# Design review: a minibinder for a SocA-like Panacea domain

The target was a bacterial antitoxin SocA-like Panacea domain-containing protein, possibly represented here by a single domain. Its site was mostly helical, with nonpolar and aromatic side chains set among charged ones, and extended to the C-terminal tail. The 71-residue binder met it with two helices.

Target sequence: MQIESYEQPYLNIENPANIDTVIELLVSKGEEIEKPISILKLHKLLYYIQAWHLALYDRPVLRERFQAWVHGPASRSVFDKFKKDKGMYDSLTLGDITRTNSLLSPEILFHVNEVLDVYMKYSGSELEDMTHQEDPWLKARADIPSYQSSENYIQESDMTIYYRARLV

Starting binder: EEEEEEEESEEERRERIERAKQFYEKMSKQLREKIAQLESQGGDGGEERQRLIEFLKRRLEKAERLKAELQ

Structure prediction before any mutation:
Amino acid sequence: MQIESYEQPYLNIENPANIDTVIELLVSKGEEIEKPISILKLHKLLYYIQAWHLALYDRPVLRERFQAWVHGPASRSVFDKFKKDKGMYDSLTLGDITRTNSLLSPEILFHVNEVLDVYMKYSGSELEDMTHQEDPWLKARADIPSYQSSENYIQESDMTIYYRARLV
Amino acid sequence: EEEEEEEESEEERRERIERAKQFYEKMSKQLREKIAQLESQGGDGGEERQRLIEFLKRRLEKAERLKAELQ
Repeated sequence: MQIESYEQPYLNIENPANIDTVIELLVSKGEEIEKPISILKLHKLLYYIQAWHLALYDRPVLRERFQAWVHGPASRSVFDKFKKDKGMYDSLTLGDITRTNSLLSPEILFHVNEVLDVYMKYSGSELEDMTHQEDPWLKARADIPSYQSSENYIQESDMTIYYRARLV
Repeated sequence: EEEEEEEESEEERRERIERAKQFYEKMSKQLREKIAQLESQGGDGGEERQRLIEFLKRRLEKAERLKAELQ
């Protein structure tokens, strides 16, 4: 009887991925290329990691949701991790983050690296400008002026639709 | 000549390469399964599903190329 086989390889990782493990990878890449990432850039990279995972696989990779802040998509929980010691334009080093014992699945690790291959070259401000012109952020802002704060959540269905249409 | 870094022995390098090969093997298997799943969903498949299949095939090709480049 094969119904009780243990075919759950994704159970060897957090489901969804542990965001601290992803943050560690991103900060490590910044140190590796000698261009430490800012907290602003961290938020944008995490957003694109989630957005493209939704577009490709129809499911989120991070449990965190993103809100349509003035400076583009941002996660409240990620902001709260660093708000005591860092501002949005401050850079992160490995000394600023918590090491984790969690592992990323091969698929998730490859996905994150693919996103970095596209977006790591941009500054946080350039990424912010990009998100400001994309439907998921714009729709979540509704009629709120661009300068006015908002905590509206960016709809993951809007992310899936928009980024999947841009796969070519 | 080599750089004066005491980071990685030859044995450690071989282990790192073997782990990378295993990573790409697992990744390729997962991509093939996903592509097969999408292809099996019927002939009605929209243009969007076909673009997704083609994108995943390119991702698969890249994973296989990177694996083959490991020495």

Every structure and outcome here was computed, and binding was never measured. Each variant was made from the running best and compared with it. Mutations are always in the binder, and target residues are marked as such.

## The two helices and the patch around target F110

Variant 1 combined F23M, Q30H and L56F. On helix 1, F23 had rested against target P106 and F110, while Q30 only grazed target E107. On helix 2, the binder's L56 had touched target Y57. The set was predicted to be neutral, and the starting design remained the running best. The variant could not be placed reliably on the target, so its new contacts were unknown.

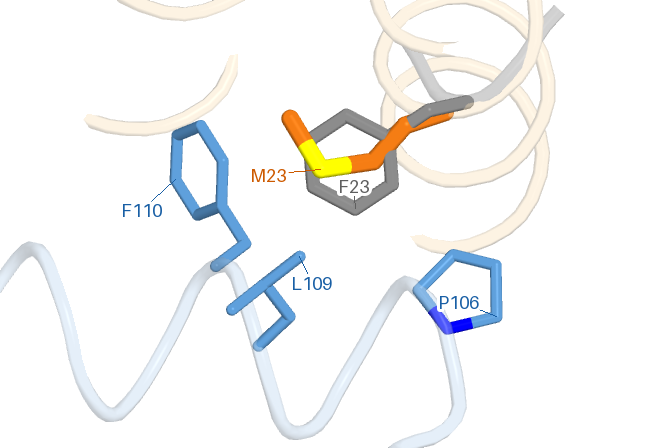
F23M near target P106, L109 and F110, with the old side chain gray, the new one orange and target residues blue. Dashes in these pictures mark polar contacts in a single prediction; the description keeps to bonds found in a majority of the models.

Variant 2, L52M, changed a helix 2 leucine nestled against target L56 and L167. Predicted affinity was lower, and the binding geometry was uncertain. Methionine is also nonpolar, but its longer, more flexible chain may have fitted between the target's leucines less well.

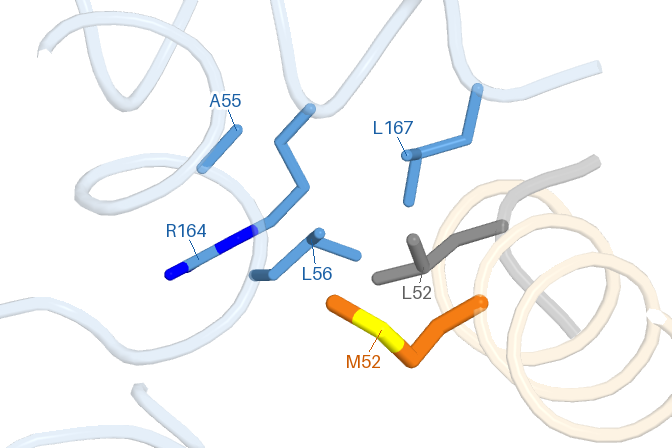
L52M with target A55, L56, R164 and L167.

Variant 3 replaced three helix 2 arginines through R51V, R58L and R59L. R51 had brushed target A165, and R58 had no consistent partner. R59 had hydrogen-bonded to target Y57 and H111 while lying against target F110 and E114. Together the mutations were predicted to destabilize the complex, and no dependable pose emerged. Leucine cannot make R59's hydrogen bonds, which was a plausible cause, though not an isolated one.

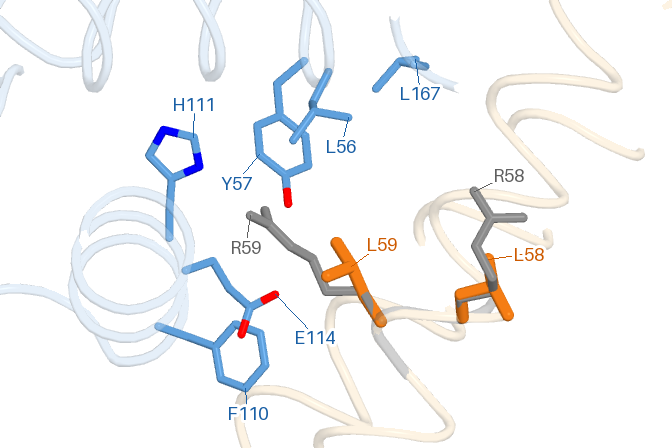
R59L and R58L laid onto the earlier design's pose, with target L56, Y57, F110, H111, E114 and L167.

Variant 4 introduced three tyrosines, F23Y, Q30Y and E48Y. F23 had sat on target P106 and F110, while Q30 and helix 2's E48 had only skimmed target E107 and R164, respectively. The combination was expected to reduce affinity. Its placement was unresolved, so the loss could not be traced to any one tyrosine.

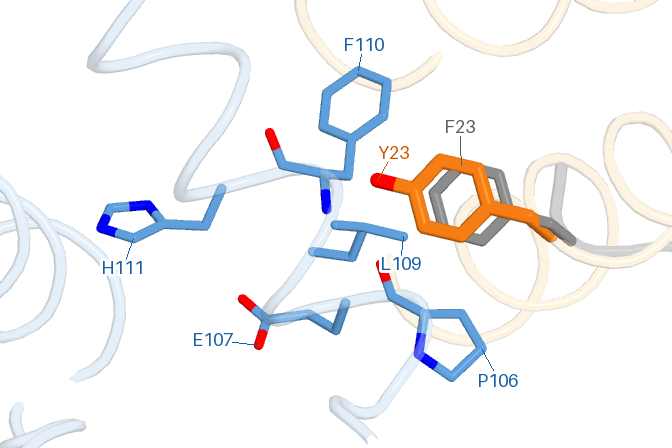
F23Y laid onto the earlier design's pose, with target P106, E107, L109, F110 and H111.

In variant 5, K62Q changed a helix 2 lysine that lay along target F110 and E114 and formed salt bridges with target E114 and D117. The mutation was predicted to be deleterious and left the pose uncertain. Glutamine has no positive charge to pair with the two carboxylates, which probably accounted for the loss.

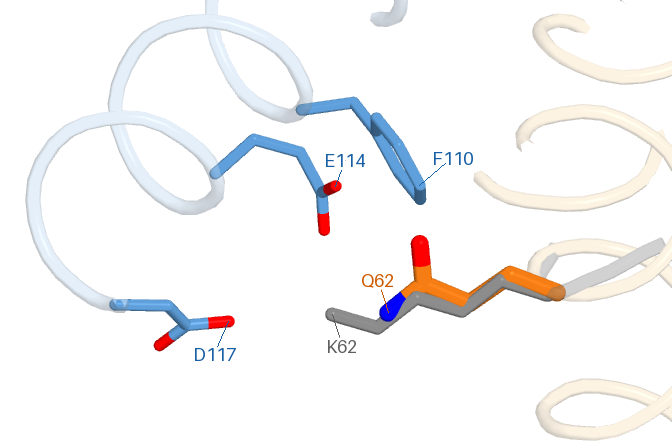
K62Q laid onto the earlier design's pose, with target F110, E114 and D117.

Variant 6 carried Q50R, at a helix 2 position with no lasting target contact. Predicted affinity was essentially unchanged, and the starting design stayed in place. The arginine found no partner either, so its charge apparently had little to act on.

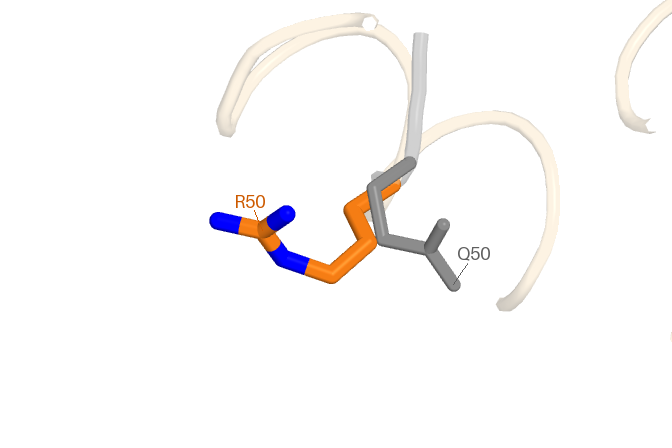
Q50R, with no target residue near enough to be drawn.

## Positions around target Y57 and L11

Variant 7 was Q30F alone, replacing the helix 1 glutamine that had hardly reached target E107. It was predicted to stabilize the complex greatly and became the running best. The phenylalanine packed against target L11, I13, Y57 and E107, probably burying nonpolar surface that glutamine had left unused. Histidine and tyrosine had brought no predicted gain here, but both had come with other mutations and so had not been tested fairly.

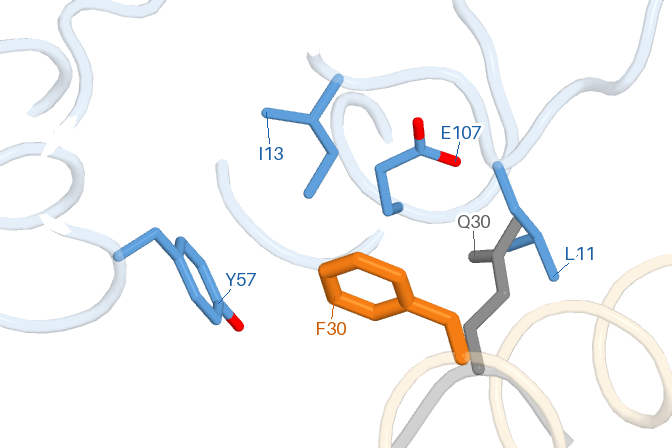
Q30F with target L11, I13, Y57 and E107.

Variant 8 added L31I to the Q30F design, next door on helix 1, where leucine just brushed target Y57. The swap was predicted to be neutral and was not kept. Isoleucine made the same glancing contact, suggesting that side-chain branching mattered little there.

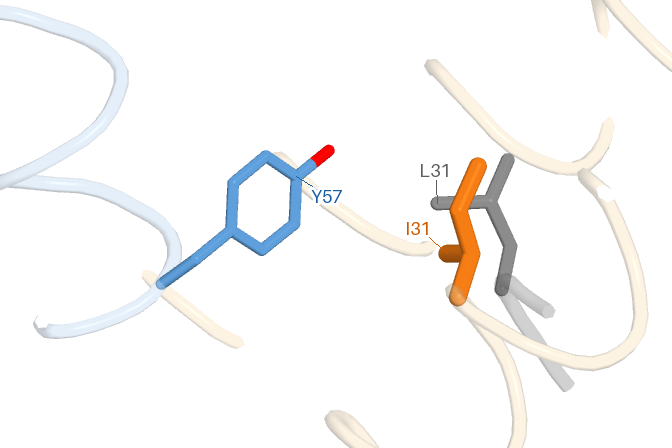
L31I beside target Y57.

Variant 9 brought together K34Y, E48R and R59Q. In the running best, helix 1's K34 leaned on target Y57 and E48 on target R164, while R59 kept its hydrogen bonds to target Y57 and H111. Predicted affinity was far lower, with no trustworthy pose. E48R may have set two positive charges side by side, and glutamine may have been too short for R59's partners, but the effects could not be separated.

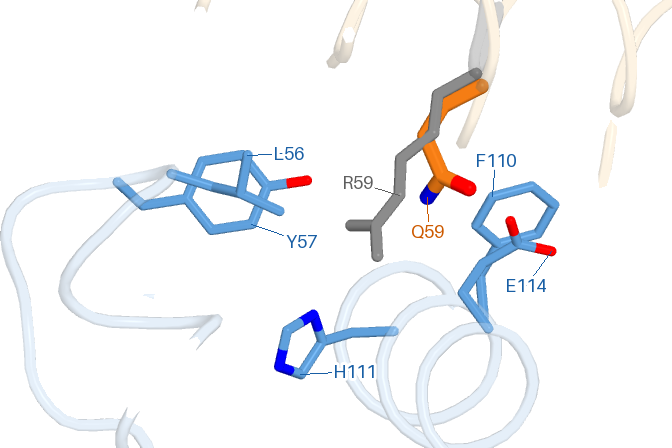
R59Q laid onto the earlier design's pose, with target L56, Y57, F110, H111 and E114.

Variant 10, K29V, altered a helix 1 lysine that had no regular contact with the target. No real change in affinity was expected, and the mutation was dropped. Valine likewise stayed clear, so the position seemed to lie outside the working interface.

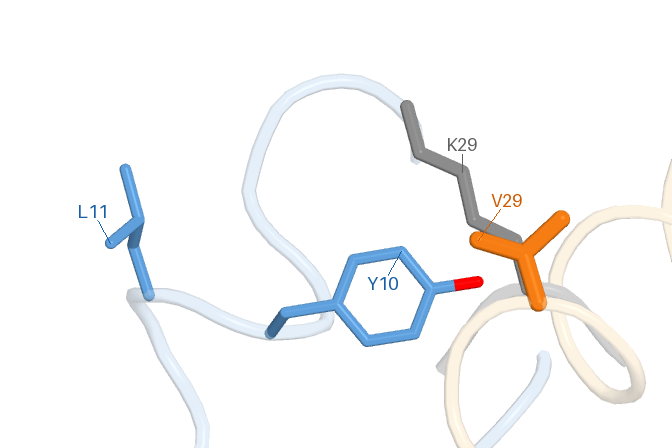
K29V with target Y10 and L11.

Variant 11 installed three glutamines: K26Q, M27Q and K62Q. On helix 1, K26 had touched target L11, and M27 had lain against target E107 and F110. K62 had supplied the salt bridges to target E114 and D117. The trio was predicted to be strongly deleterious, and its pose was unreliable. K62Q had already lowered predicted affinity in the starting design, and a polar amide beside target F110 may have added to the cost.

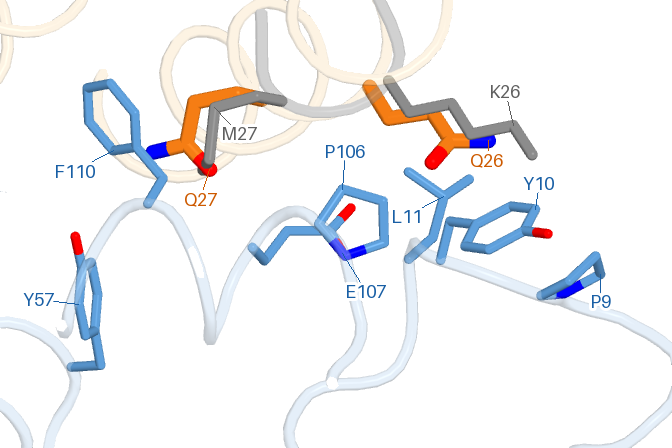
M27Q and K26Q with target P9, Y10, L11, Y57, P106, E107 and F110.

## The target's C-terminal end and the flanks of the site

Variant 12 comprised K26Y, E48D and R58P. K26 had rested on target L11 and E48 on target R164, and in the running best R58 hydrogen-bonded to the backbone of target V168. These mutations were predicted to destabilize the complex severely, and no clear binding mode was found. Proline could not make that bond and tends to break helices, making it a likely but unproven contributor.

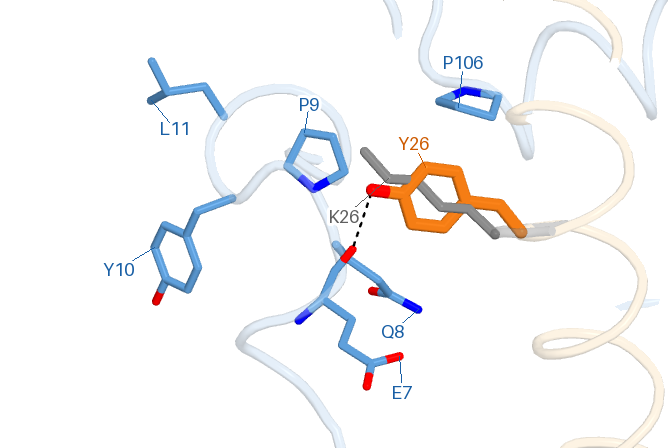
K26Y with target E7, Q8, P9, Y10, L11 and P106.

Variant 13 tested E48N by itself, changing the glutamate that lay against target R164. It was expected to reduce affinity sharply, and the pose was again in doubt. Asparagine is shorter and uncharged, so lost reach or lost attraction to the arginine could have been responsible, although E48 had shown no salt bridge. Tyrosine, arginine and aspartate here had also appeared only in variants with lower predicted affinity.

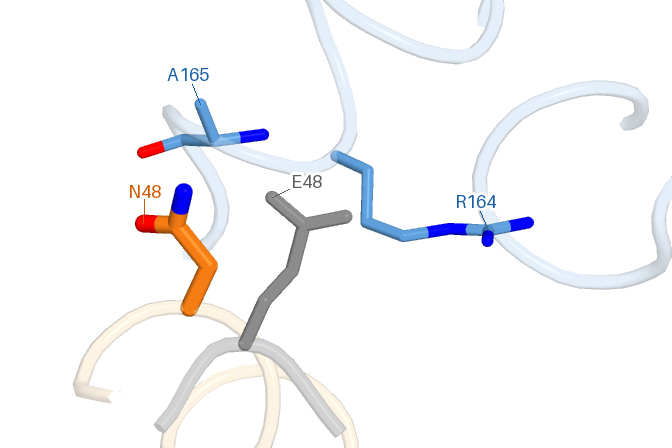
E48N with target R164 and A165.

Variant 14, R58I, replaced just the arginine bonded to the backbone of target V168. Predicted affinity fell a long way. Isoleucine made no sustained contact, and on the other helix K34 lost its hold on target Y57. The arginine may have tethered the target's tail and helped seat the whole binder, a bond that the earlier leucine and proline could not have offered either.

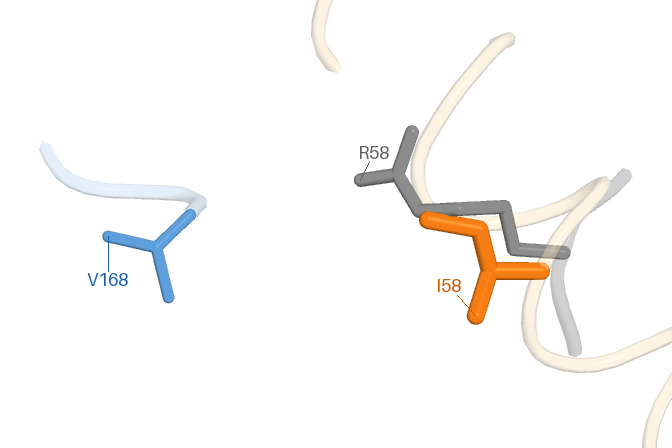
R58I near target V168.

Variant 15 joined M27V, K34R and F55V. M27 had touched target E107 and F110, K34 had touched target Y57, and helix 2's F55 had covered target L56 and L167. The combination was expected to enhance affinity greatly, and it became the running best, with Q30F retained.

V27 now sat against target P106 and F110, and V55 against target L167 alone. R34 kept the contact with target Y57 and added a hydrogen bond to the backbone of target L56 and a salt bridge with target D58, though it also came near the like charge of target R164. The binder's L31 settled onto target Y57 as well. Arginine's broad guanidinium group plausibly supplied the extra polar bonds while the smaller valines let the helices sit closer, but none of the three was tested alone.

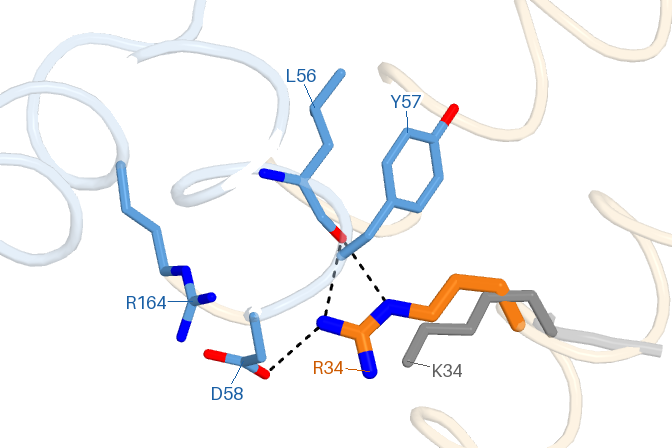
K34R with target L56, Y57, D58 and R164.

Variant 16 applied K26R, R51E and A63L. K26 by then rested on target P106, R51 grazed target A165 and L167, and helix 2's A63 touched target F110. The set was predicted to be deleterious and was not kept. R26 gained a salt bridge with target E107 while still touching target P106, E51 only brushed target L167, and L63 stayed on target F110. However, the binder's Y24 and K62 both lost contact with that ring. The bulkier leucine may have crowded them away and outweighed the new salt bridge, though its effect was not isolated.

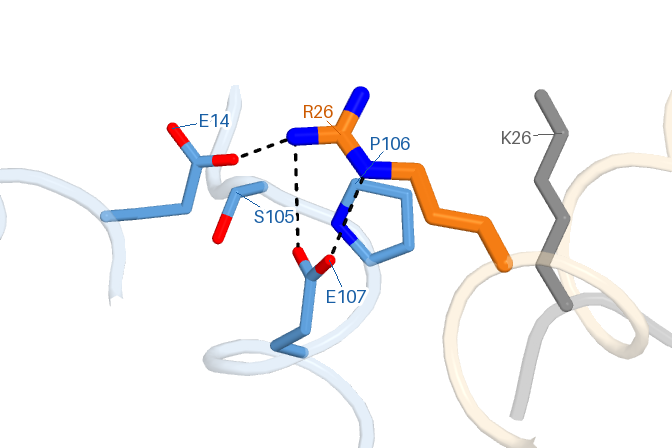
K26R with target E14, S105, P106 and E107.

## What the target wants from a binder

The best design overall was variant 15, carrying M27V, Q30F, K34R and F55V. Its predicted affinity was far higher than at the start, and its interface was modelled with confidence.

Final binder: EEEEEEEESEEERRERIERAKQFYEKVSKFLRERIAQLESQGGDGGEERQRLIEVLKRRLEKAERLKAELQ

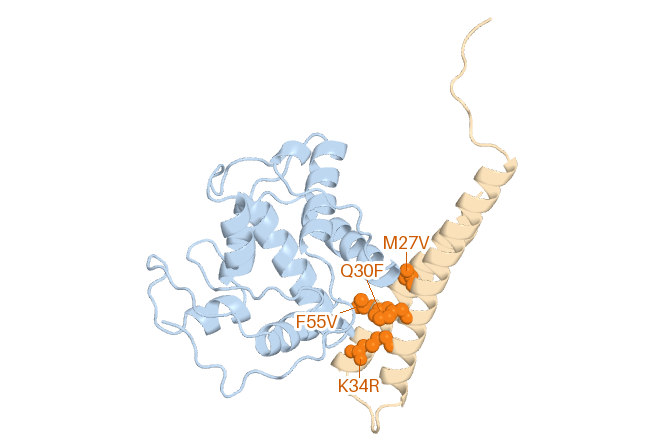
The whole final complex, with the target pale blue, the binder pale orange and side chains that differ from the start as orange spheres.

The predictions favored a nonpolar center built around target Y57 and F110. Phenylalanine at binder position 30 gave the clearest single gain and ended up against target Y57 and E107, with the binder's L31 and L56 also on that tyrosine. The binder's F23, Y24, V27 and A63 covered the patch of target P106, L109 and F110. Toward the target's tail, leucine was preferred to methionine at binder position 52, and valine sufficed at 55.

Around this center, the predictions favored long, charged binder side chains: E48 beside target R164, R58 reaching the backbone of target V168, and K62 paired with target E114 and D117. Single replacements at each lowered predicted affinity. R59, bonded to target Y57 and H111, and R34, bonded to target L56 and D58, also looked worth keeping, though the evidence came from combined mutations.

The predictions argued against neutralizing these charges and, more tentatively, against proline within helix 2 or extra bulk at binder position 63. The mutations tried at binder positions 29, 31 and 50 offered no predicted benefit.